The target is methylated-DNA--[protein]-cysteine S-methyltransferase from Campylobacter blaseri.

Target sequence: MLEAIEQINEYIFKKRQIFNLPLDLSVGTNFQQKVWRELQKIPYGKTISYKQLANNIGKISAYRAVANANGKNPFSIVIPCHRVIANDGGIGGYNGGVDKKVFLLNIENT

Starting minibinder sequence: SRAARRAYLDIIRFEIMYDAFVDAYKRVKDRRARRRMRRLLRRAKRLIKQFKDSGGDPGIARQVLGVNAQLWAILAELEARNQ

A model of the two together, with the target as the first chain:
């Protein structure tokens, strides 16, 4: 019952790096699920670009659609969409605001 | 200032936790607990708006932390009952 909230709380206070939670991705389309599963592979403290994400799923010409699917992530933080940055190396966008993304990247930057 | 920065970080941390509390709230079956959580979540949204309108008043941030503590207390009570 409290498992997800406790793990997220531990993460934001830098006491957890890896989540151990069952996730049901069936709320998304097949394409969205591919994107979200690929996001789960990005290690704590690492970032990739939207172009790299699109390349990793074999859809390099569709990086805008990949960015859209990234933004529709139903499990923020647990599926680390904040670890995807703009192709130019800039921070990029984030649901709920860039200040949240900066905070999340800062706690992972040890 | 250090107090203003701490208040700002407390609000960002709570805004992140807010989404997790909403997800937990949707799974709570006890009707009285659900109503209490809904009221607390609505109060937190109002307080966060007031915090931003005030330019980061640490007193308002402390009220948000009070709401956070009450949300945790409700969930702990439900876990103790195995609900």

All structures and binding outcomes here come from computer prediction, not from experiment.

The first step mutates the binder's methionine 17 to alanine, alanine 24 to threonine and glutamate 79 to leucine. Computed binding goes down sharply. Met17, on binder helix 1, rests against the target's Ile8, Asn9 and Ile12, whereas the short alanine only grazes that surface. Thr24 and Leu79 keep their predecessors' contacts with target Ile5 and Leu2, so lost packing at 17 is the likeliest cause. The starting design remains the parent, the best so far, on which each step builds.

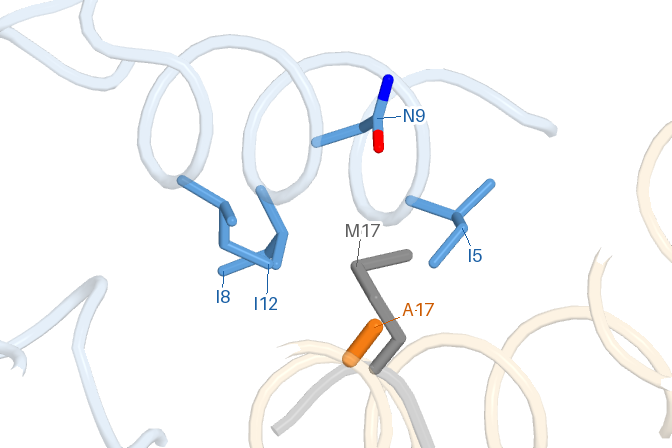
Methionine 17 to alanine beside target Ile5, Ile8, Asn9 and Ile12, with the old side chain gray, the new one orange and target residues blue. Here and below, any dashes link polar atoms that lie close in one sampled model; a bond that most other predictions lack is treated as absent in the text.

Step 2 changes arginine 13 to methionine, leucine 75 to tyrosine and leucine 78 to methionine, and predicted binding is weaker. Met13 keeps the arginine's packing against target Ile12, Phe13 and Phe103. On helix 3, Tyr75 adds a hydrogen bond to target Glu6 and Met78 reaches target Leu2. However, the binder's Glu79 leaves Leu2 and ends up near Glu6, where repulsion between like charges may outweigh the gains.

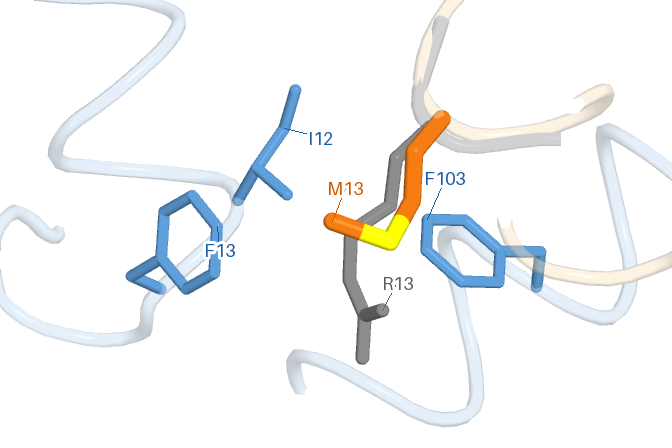
Arginine 13 to methionine, with target Ile12, Phe13 and Phe103.

Next come aspartate 19 to tyrosine and glutamate 79 to tyrosine, a pair predicted to be deleterious. Asp19, on helix 1, only brushes target Lys100, and Tyr19 finds no lasting partner. Tyr79 lies against target Leu2 as the glutamate does. Binder Glu15 gains a salt bridge to Lys100, so the contacts do not readily explain the decline.

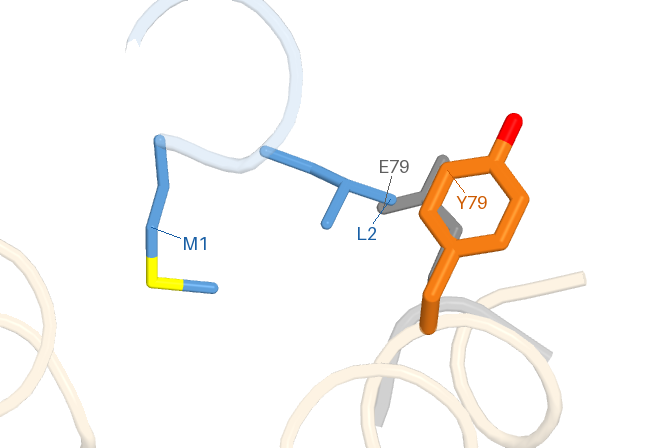
Glutamate 79 to tyrosine, with target Met1 and Leu2.

With alanine 20 to valine and tryptophan 72 to tyrosine in step 4, computed binding goes down. Val20 presses on target Ile5 and Ile8, which alanine scarcely reaches. On helix 3, Tyr72 trades the tryptophan's contact with target Asn9 for Leu2 and hydrogen-bonds to Glu6. Meanwhile binder Ala24 loses Ile5 and Leu75 loses Leu2, so the new contacts may simply displace old ones.

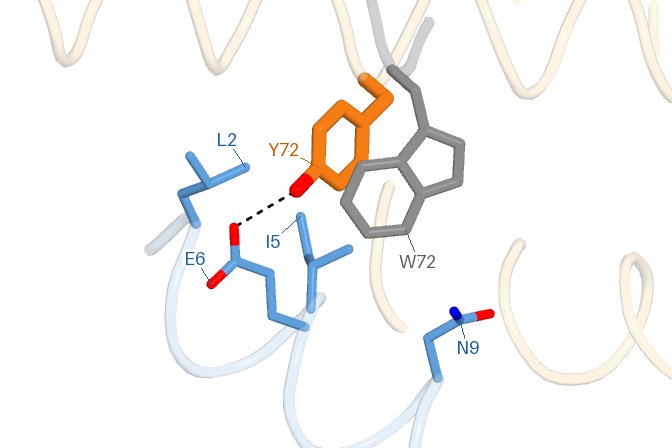
Tryptophan 72 to tyrosine, with target Leu2, Ile5, Glu6 and Asn9.

Step 5, arginine 13 to isoleucine with leucine 75 to phenylalanine, gives weaker predicted binding. The shorter, branched Ile13 still meets target Ile12 and Phe103 but misses Phe13, and Phe75 contacts target Ile5 instead of Leu2. Either lost contact could matter. The starting design is still the parent.

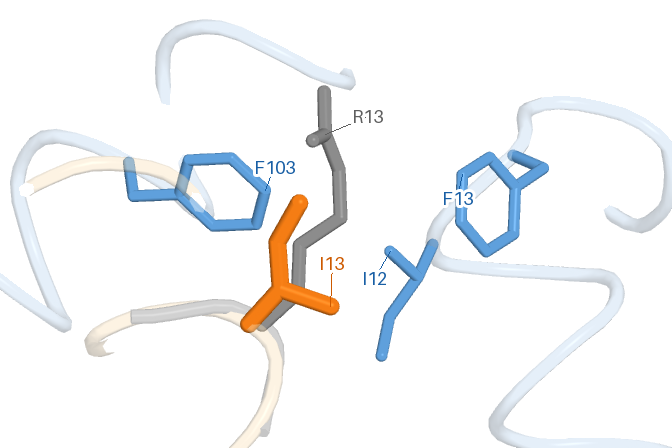
Arginine 13 to isoleucine, with target Ile12, Phe13 and Phe103.

Step 6 pairs methionine 17 to alanine with glutamate 79 to phenylalanine, and computed binding drops steeply. The model cannot place the binder reliably, so there are no new contacts to read. As in step 1, the methionine that covers target Ile8, Asn9 and Ile12 is gone, though Glu79 is again replaced alongside it.

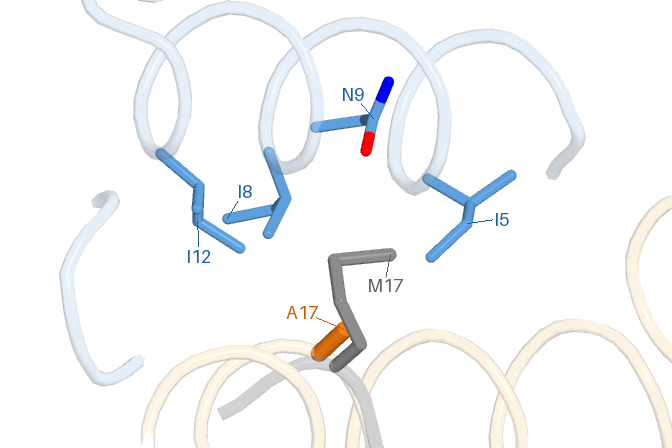
Methionine 17 to alanine, with target Ile5, Ile8, Asn9 and Ile12.

In step 7, leucine 9 to aspartate and asparagine 68 to phenylalanine are together predicted to be beneficial. Asp9, on helix 1, touches target Phe103 just as leucine does, and position 68 on helix 3 stays clear of the target. Nearby, binder Tyr8 gains packing on target Asp99, and binder Ile12 on Asp99 and Lys100, while the Ala24 contact with target Ile5 and the Trp72 contact with Asn9 disappear. The binder may be seating differently, but neither mutation can be credited alone. This design becomes the parent.

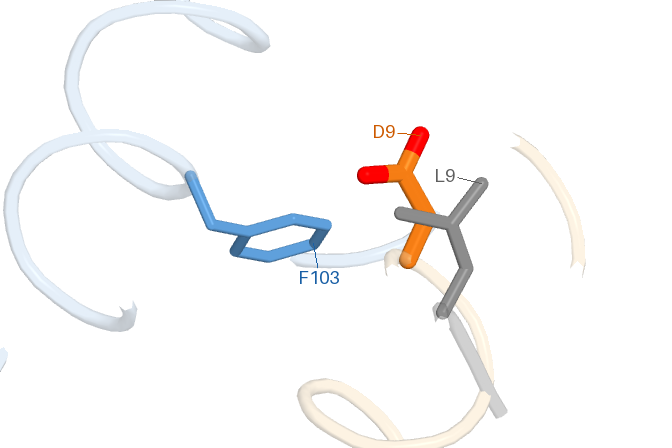
Leucine 9 to aspartate, with target Phe103.

Step 8 makes three mutations on helix 1: aspartate 9 to methionine, methionine 17 to aspartate and alanine 24 to glutamate. Predicted binding is much weaker, and no trustworthy complex emerges. In the parent, Met17 covers two target isoleucines and Ala24 sits against target Met1. Carboxylates are costly to bury against such nonpolar groups, which may explain the result.

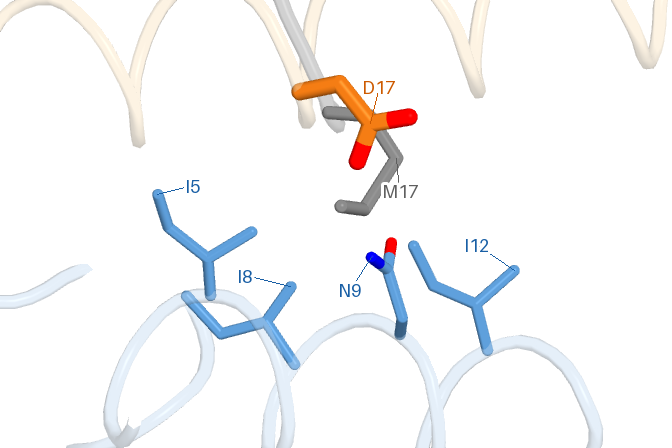
Methionine 17 to aspartate, with target Ile5, Ile8, Asn9 and Ile12.

Arginine 31 to lysine and tryptophan 72 to tyrosine, in step 9, are predicted to be neutral. Position 31, on helix 2, has no stable contact with the target. Tyr72 keeps the tryptophan's contact with target Leu2 and adds a hydrogen bond to Glu6, while binder Met17 picks up Ile5. An exposed hydrogen bond competes with water, which may be why it adds little. The parent is unchanged.

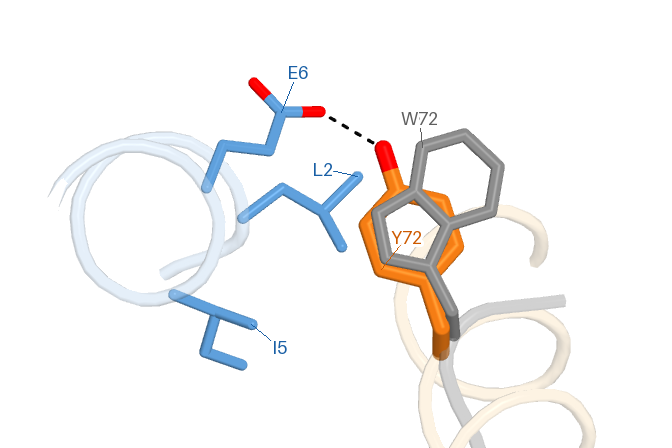
Tryptophan 72 to tyrosine, with target Leu2, Ile5 and Glu6.

Step 10 takes isoleucine 12 to threonine and methionine 17 to leucine, and computed binding goes down. The smaller, more polar Thr12 retains target Lys100 and Phe103 but loses Asp99. Leu17 retains target Asn9 and Ile12 but loses Ile8. Leucine is hydrophobic too, so methionine's reach and flexibility may matter here, although the threonine could account for the decline.

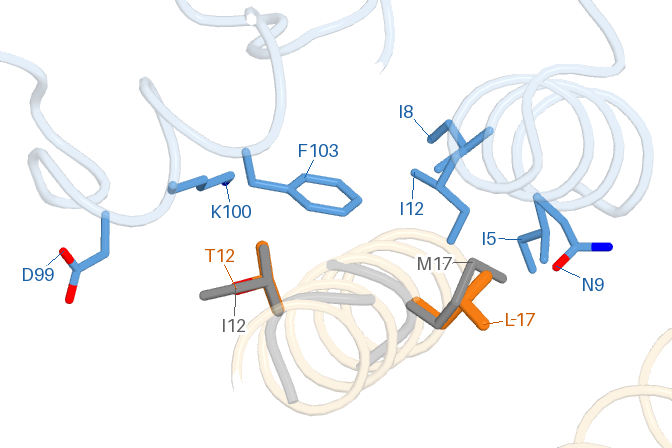
Methionine 17 to leucine and isoleucine 12 to threonine, with target Ile5, Ile8, Asn9, Ile12, Asp99, Lys100 and Phe103.

After phenylalanine 51 to tyrosine, glycine 59 to asparagine and tryptophan 72 to tyrosine in step 11, computed binding is about the same. Positions 51 and 59, on helices 2 and 3, lie outside the interface. Tyr72 again hydrogen-bonds to target Glu6 and binder Met17 again gains Ile5, suggesting that the two aromatic residues serve about equally in this parent, which is kept.

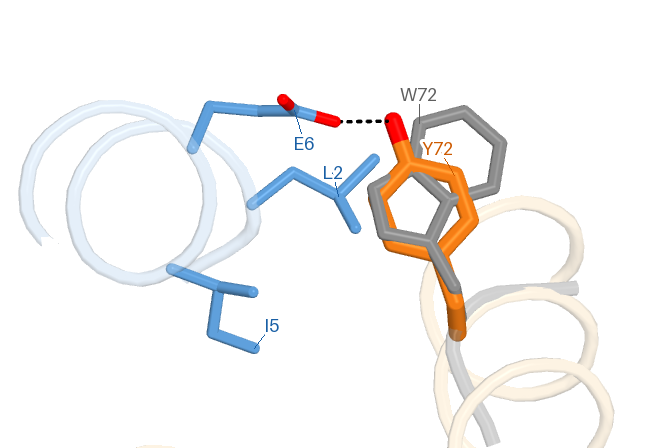
Tryptophan 72 to tyrosine, with target Leu2, Ile5 and Glu6.

Step 12 combines tyrosine 8 to tryptophan, arginine 13 to phenylalanine and phenylalanine 21 to asparagine. The set is predicted to be strongly deleterious, and the binder's placement becomes uncertain. In the parent, Tyr8 hydrogen-bonds to target Asp99, Arg13 to the backbone of target Ile12, and Phe21 covers target Ile5. The mutations remove a hydroxyl, a guanidinium group and a nonpolar ring from helix 1 at once, so their costs cannot be separated.

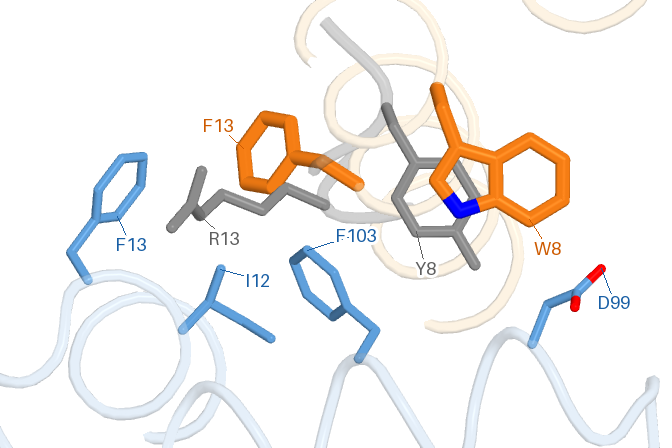
Arginine 13 to phenylalanine and tyrosine 8 to tryptophan, with target Ile12, Phe13, Asp99 and Phe103.

Predicted binding for step 13, aspartate 9 to arginine plus methionine 17 to histidine, is far weaker. Arg9 still touches target Phe103. His17 hydrogen-bonds to target Asn9 but gives up Ile8 and Ile12, and binder Arg13 loses its backbone hydrogen bond. One polar contact seems a poor exchange for that nonpolar cover, though the charge reversal at 9 may contribute.

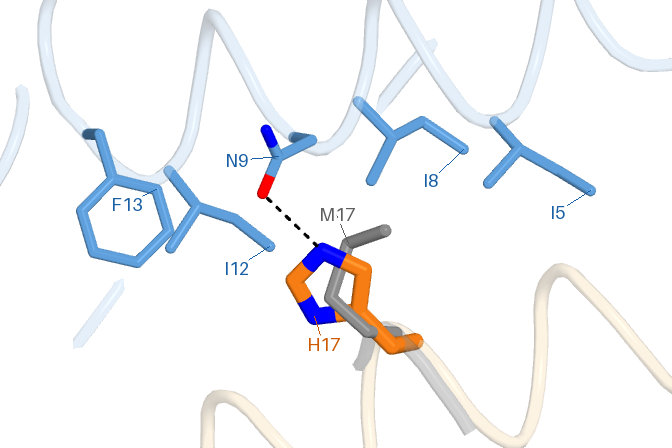
Methionine 17 to histidine, with target Ile5, Ile8, Asn9, Ile12 and Phe13.

Step 14 brings tyrosine 8 to arginine, alanine 20 to valine and tryptophan 72 to phenylalanine, and computed binding holds roughly level. Arg8 abandons the tyrosine's contacts with target Asp99, despite its complementary charge. Val20 gains target Ile5 and Ile8, and Phe72 extends from Leu2 to Ile5 and Glu6, but binder Met17 loses Ile8, Val28 loses Met1 and Leu75 loses Leu2. Gains and losses plausibly cancel, and the step 7 design stays the parent.

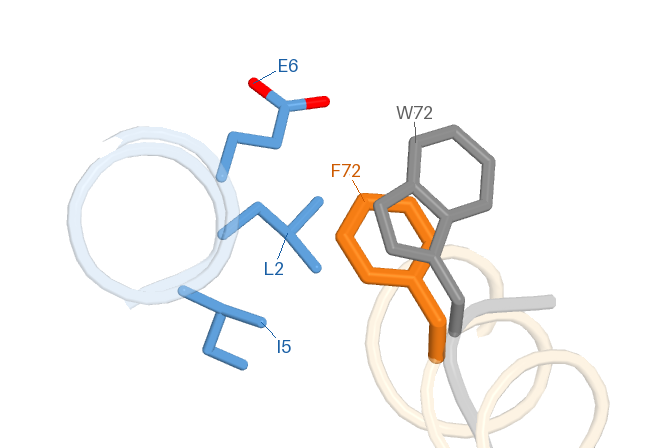
Tryptophan 72 to phenylalanine, with target Leu2, Ile5 and Glu6.

Step 15 mutates tyrosine 8 to histidine, leucine 65 to glutamine and tryptophan 72 to tyrosine, and computed binding goes up. His8 lies against target Asp99 without the tyrosine's hydrogen bonds, and position 65 on helix 3 stays off the interface. Tyr72 contacts target Leu2, Ile5 and Glu6, hydrogen-bonding to the last, and binder Met17 adds Ile5. Since Tyr72 appears in two neutral variants of this parent, the gain probably involves His8, Gln65 or the combination. All three are carried into the new parent.

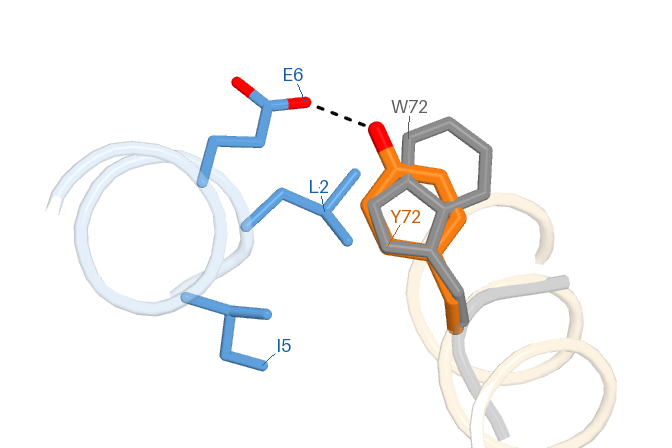
Tryptophan 72 to tyrosine, with target Leu2, Ile5 and Glu6.

In step 16, isoleucine 16 to alanine and alanine 24 to valine make predicted binding much weaker. Ile16, in the middle of helix 1, nestles among target Ile12, Ile77, Lys100 and Phe103. Alanine hardly reaches this largely nonpolar hollow and probably leaves a gap. Val24 adds target Ile5 to its Met1 contact, but binder Met17 loses Ile5 and Arg13 loses its backbone hydrogen bond.

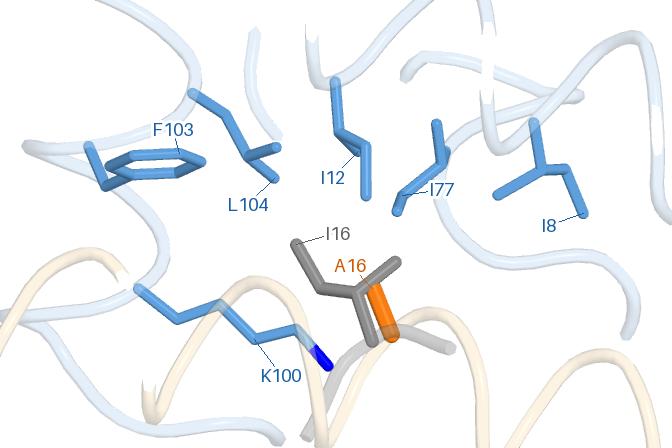
Isoleucine 16 to alanine, with target Ile8, Ile12, Ile77, Lys100, Phe103 and Leu104.

Step 17 introduces alanine 20 to valine, phenylalanine 21 to tyrosine and valine 64 to isoleucine, which are predicted to be neutral. Tyr21 keeps the ring contact with target Ile5, and position 64 on helix 3 does not meet the target. Val20 takes up target Ile5 and Ile8 just as Met17 loses them, so the two seem to compete for one surface. The parent is retained.

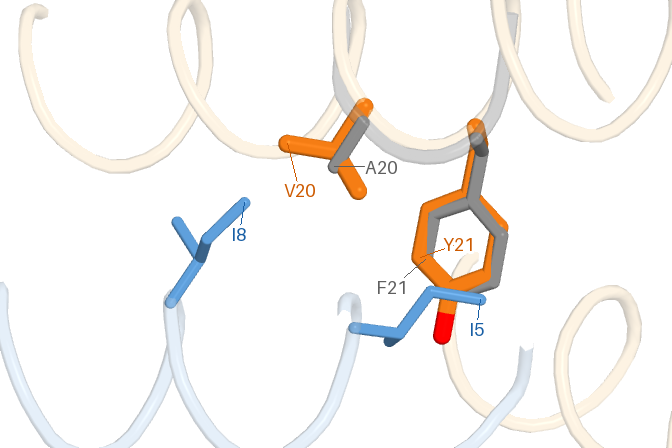
Alanine 20 to valine and phenylalanine 21 to tyrosine, with target Ile5 and Ile8.

With arginine 13 to leucine, arginine 27 to leucine and tyrosine 72 to phenylalanine in step 18, computed binding falls a long way. Leu13 only skims target Phe103, giving up the arginine's packing and its hydrogen bond to the Ile12 backbone. Phe72 lacks the hydroxyl that bonds to target Glu6. Leu27, late in helix 1, adds target Leu23 and Phe75 to its Met1 contact, while binder Asp9 loses Phe103 and Met17 loses Ile5 and Ile8. The binder appears to shift, with new nonpolar contacts failing to replace the old ones.

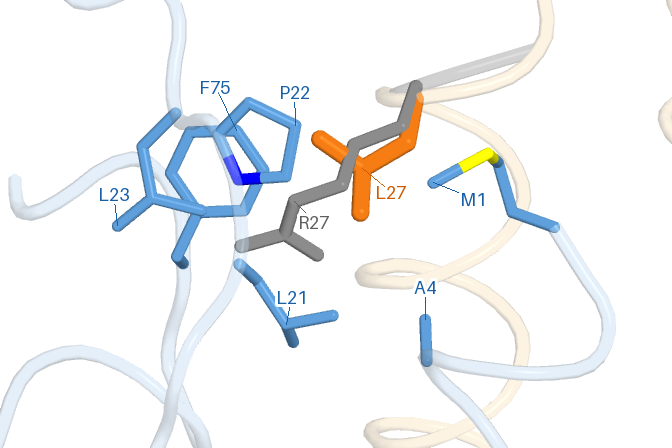
Arginine 27 to leucine, with the old binder laid onto the new pose beside target Met1, Ala4, Leu21, Pro22, Leu23 and Phe75.

The best design overall is the one from step 15, carrying His8, Asp9, Gln65, Phe68 and Tyr72. Its predicted binding is far stronger than the starting design's, and its interface is modelled with confidence.

Final sequence: SRAARRAHDDIIRFEIMYDAFVDAYKRVKDRRARRRMRRLLRRAKRLIKQFKDSGGDPGIARQVQGVFAQLYAILAELEARNQ

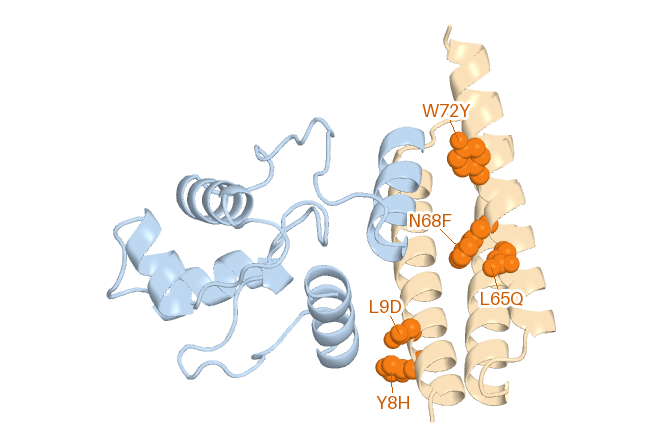
The final complex, with the target pale blue, the binder pale orange and side chains that differ from the start as orange spheres.

For this target, the predictions favor a binder whose first helix covers the nonpolar surface formed by target Ile5, Ile8, Ile12, Ile77 and Phe103. At its center they favor a bulky aliphatic residue at binder position 16 and a long, flexible methionine at 17, supported by isoleucine at 12 and an aromatic ring at 21. Arginine suits 13, where it both packs and hydrogen-bonds to the target backbone. Every variant replacing residue 12, 13, 16 or 17 has weaker predicted binding, though always with other mutations present.

Around the rim, the favored design has His8 against target Asp99, Asp9 beside Phe103 and Asp19 in a salt bridge with Lys100. On helix 3, it has an aromatic residue at 72, with tyrosine able to bond to target Glu6, and Leu75 and Glu79 against target Leu2, the glutamate also hydrogen-bonding to the backbone of Met1 and Leu2. The predictions argue against shrinking the central side chains, making them polar, or bringing a carboxylate close to Glu6, and they show no gain from added bulk that merely takes over a neighbor's contacts.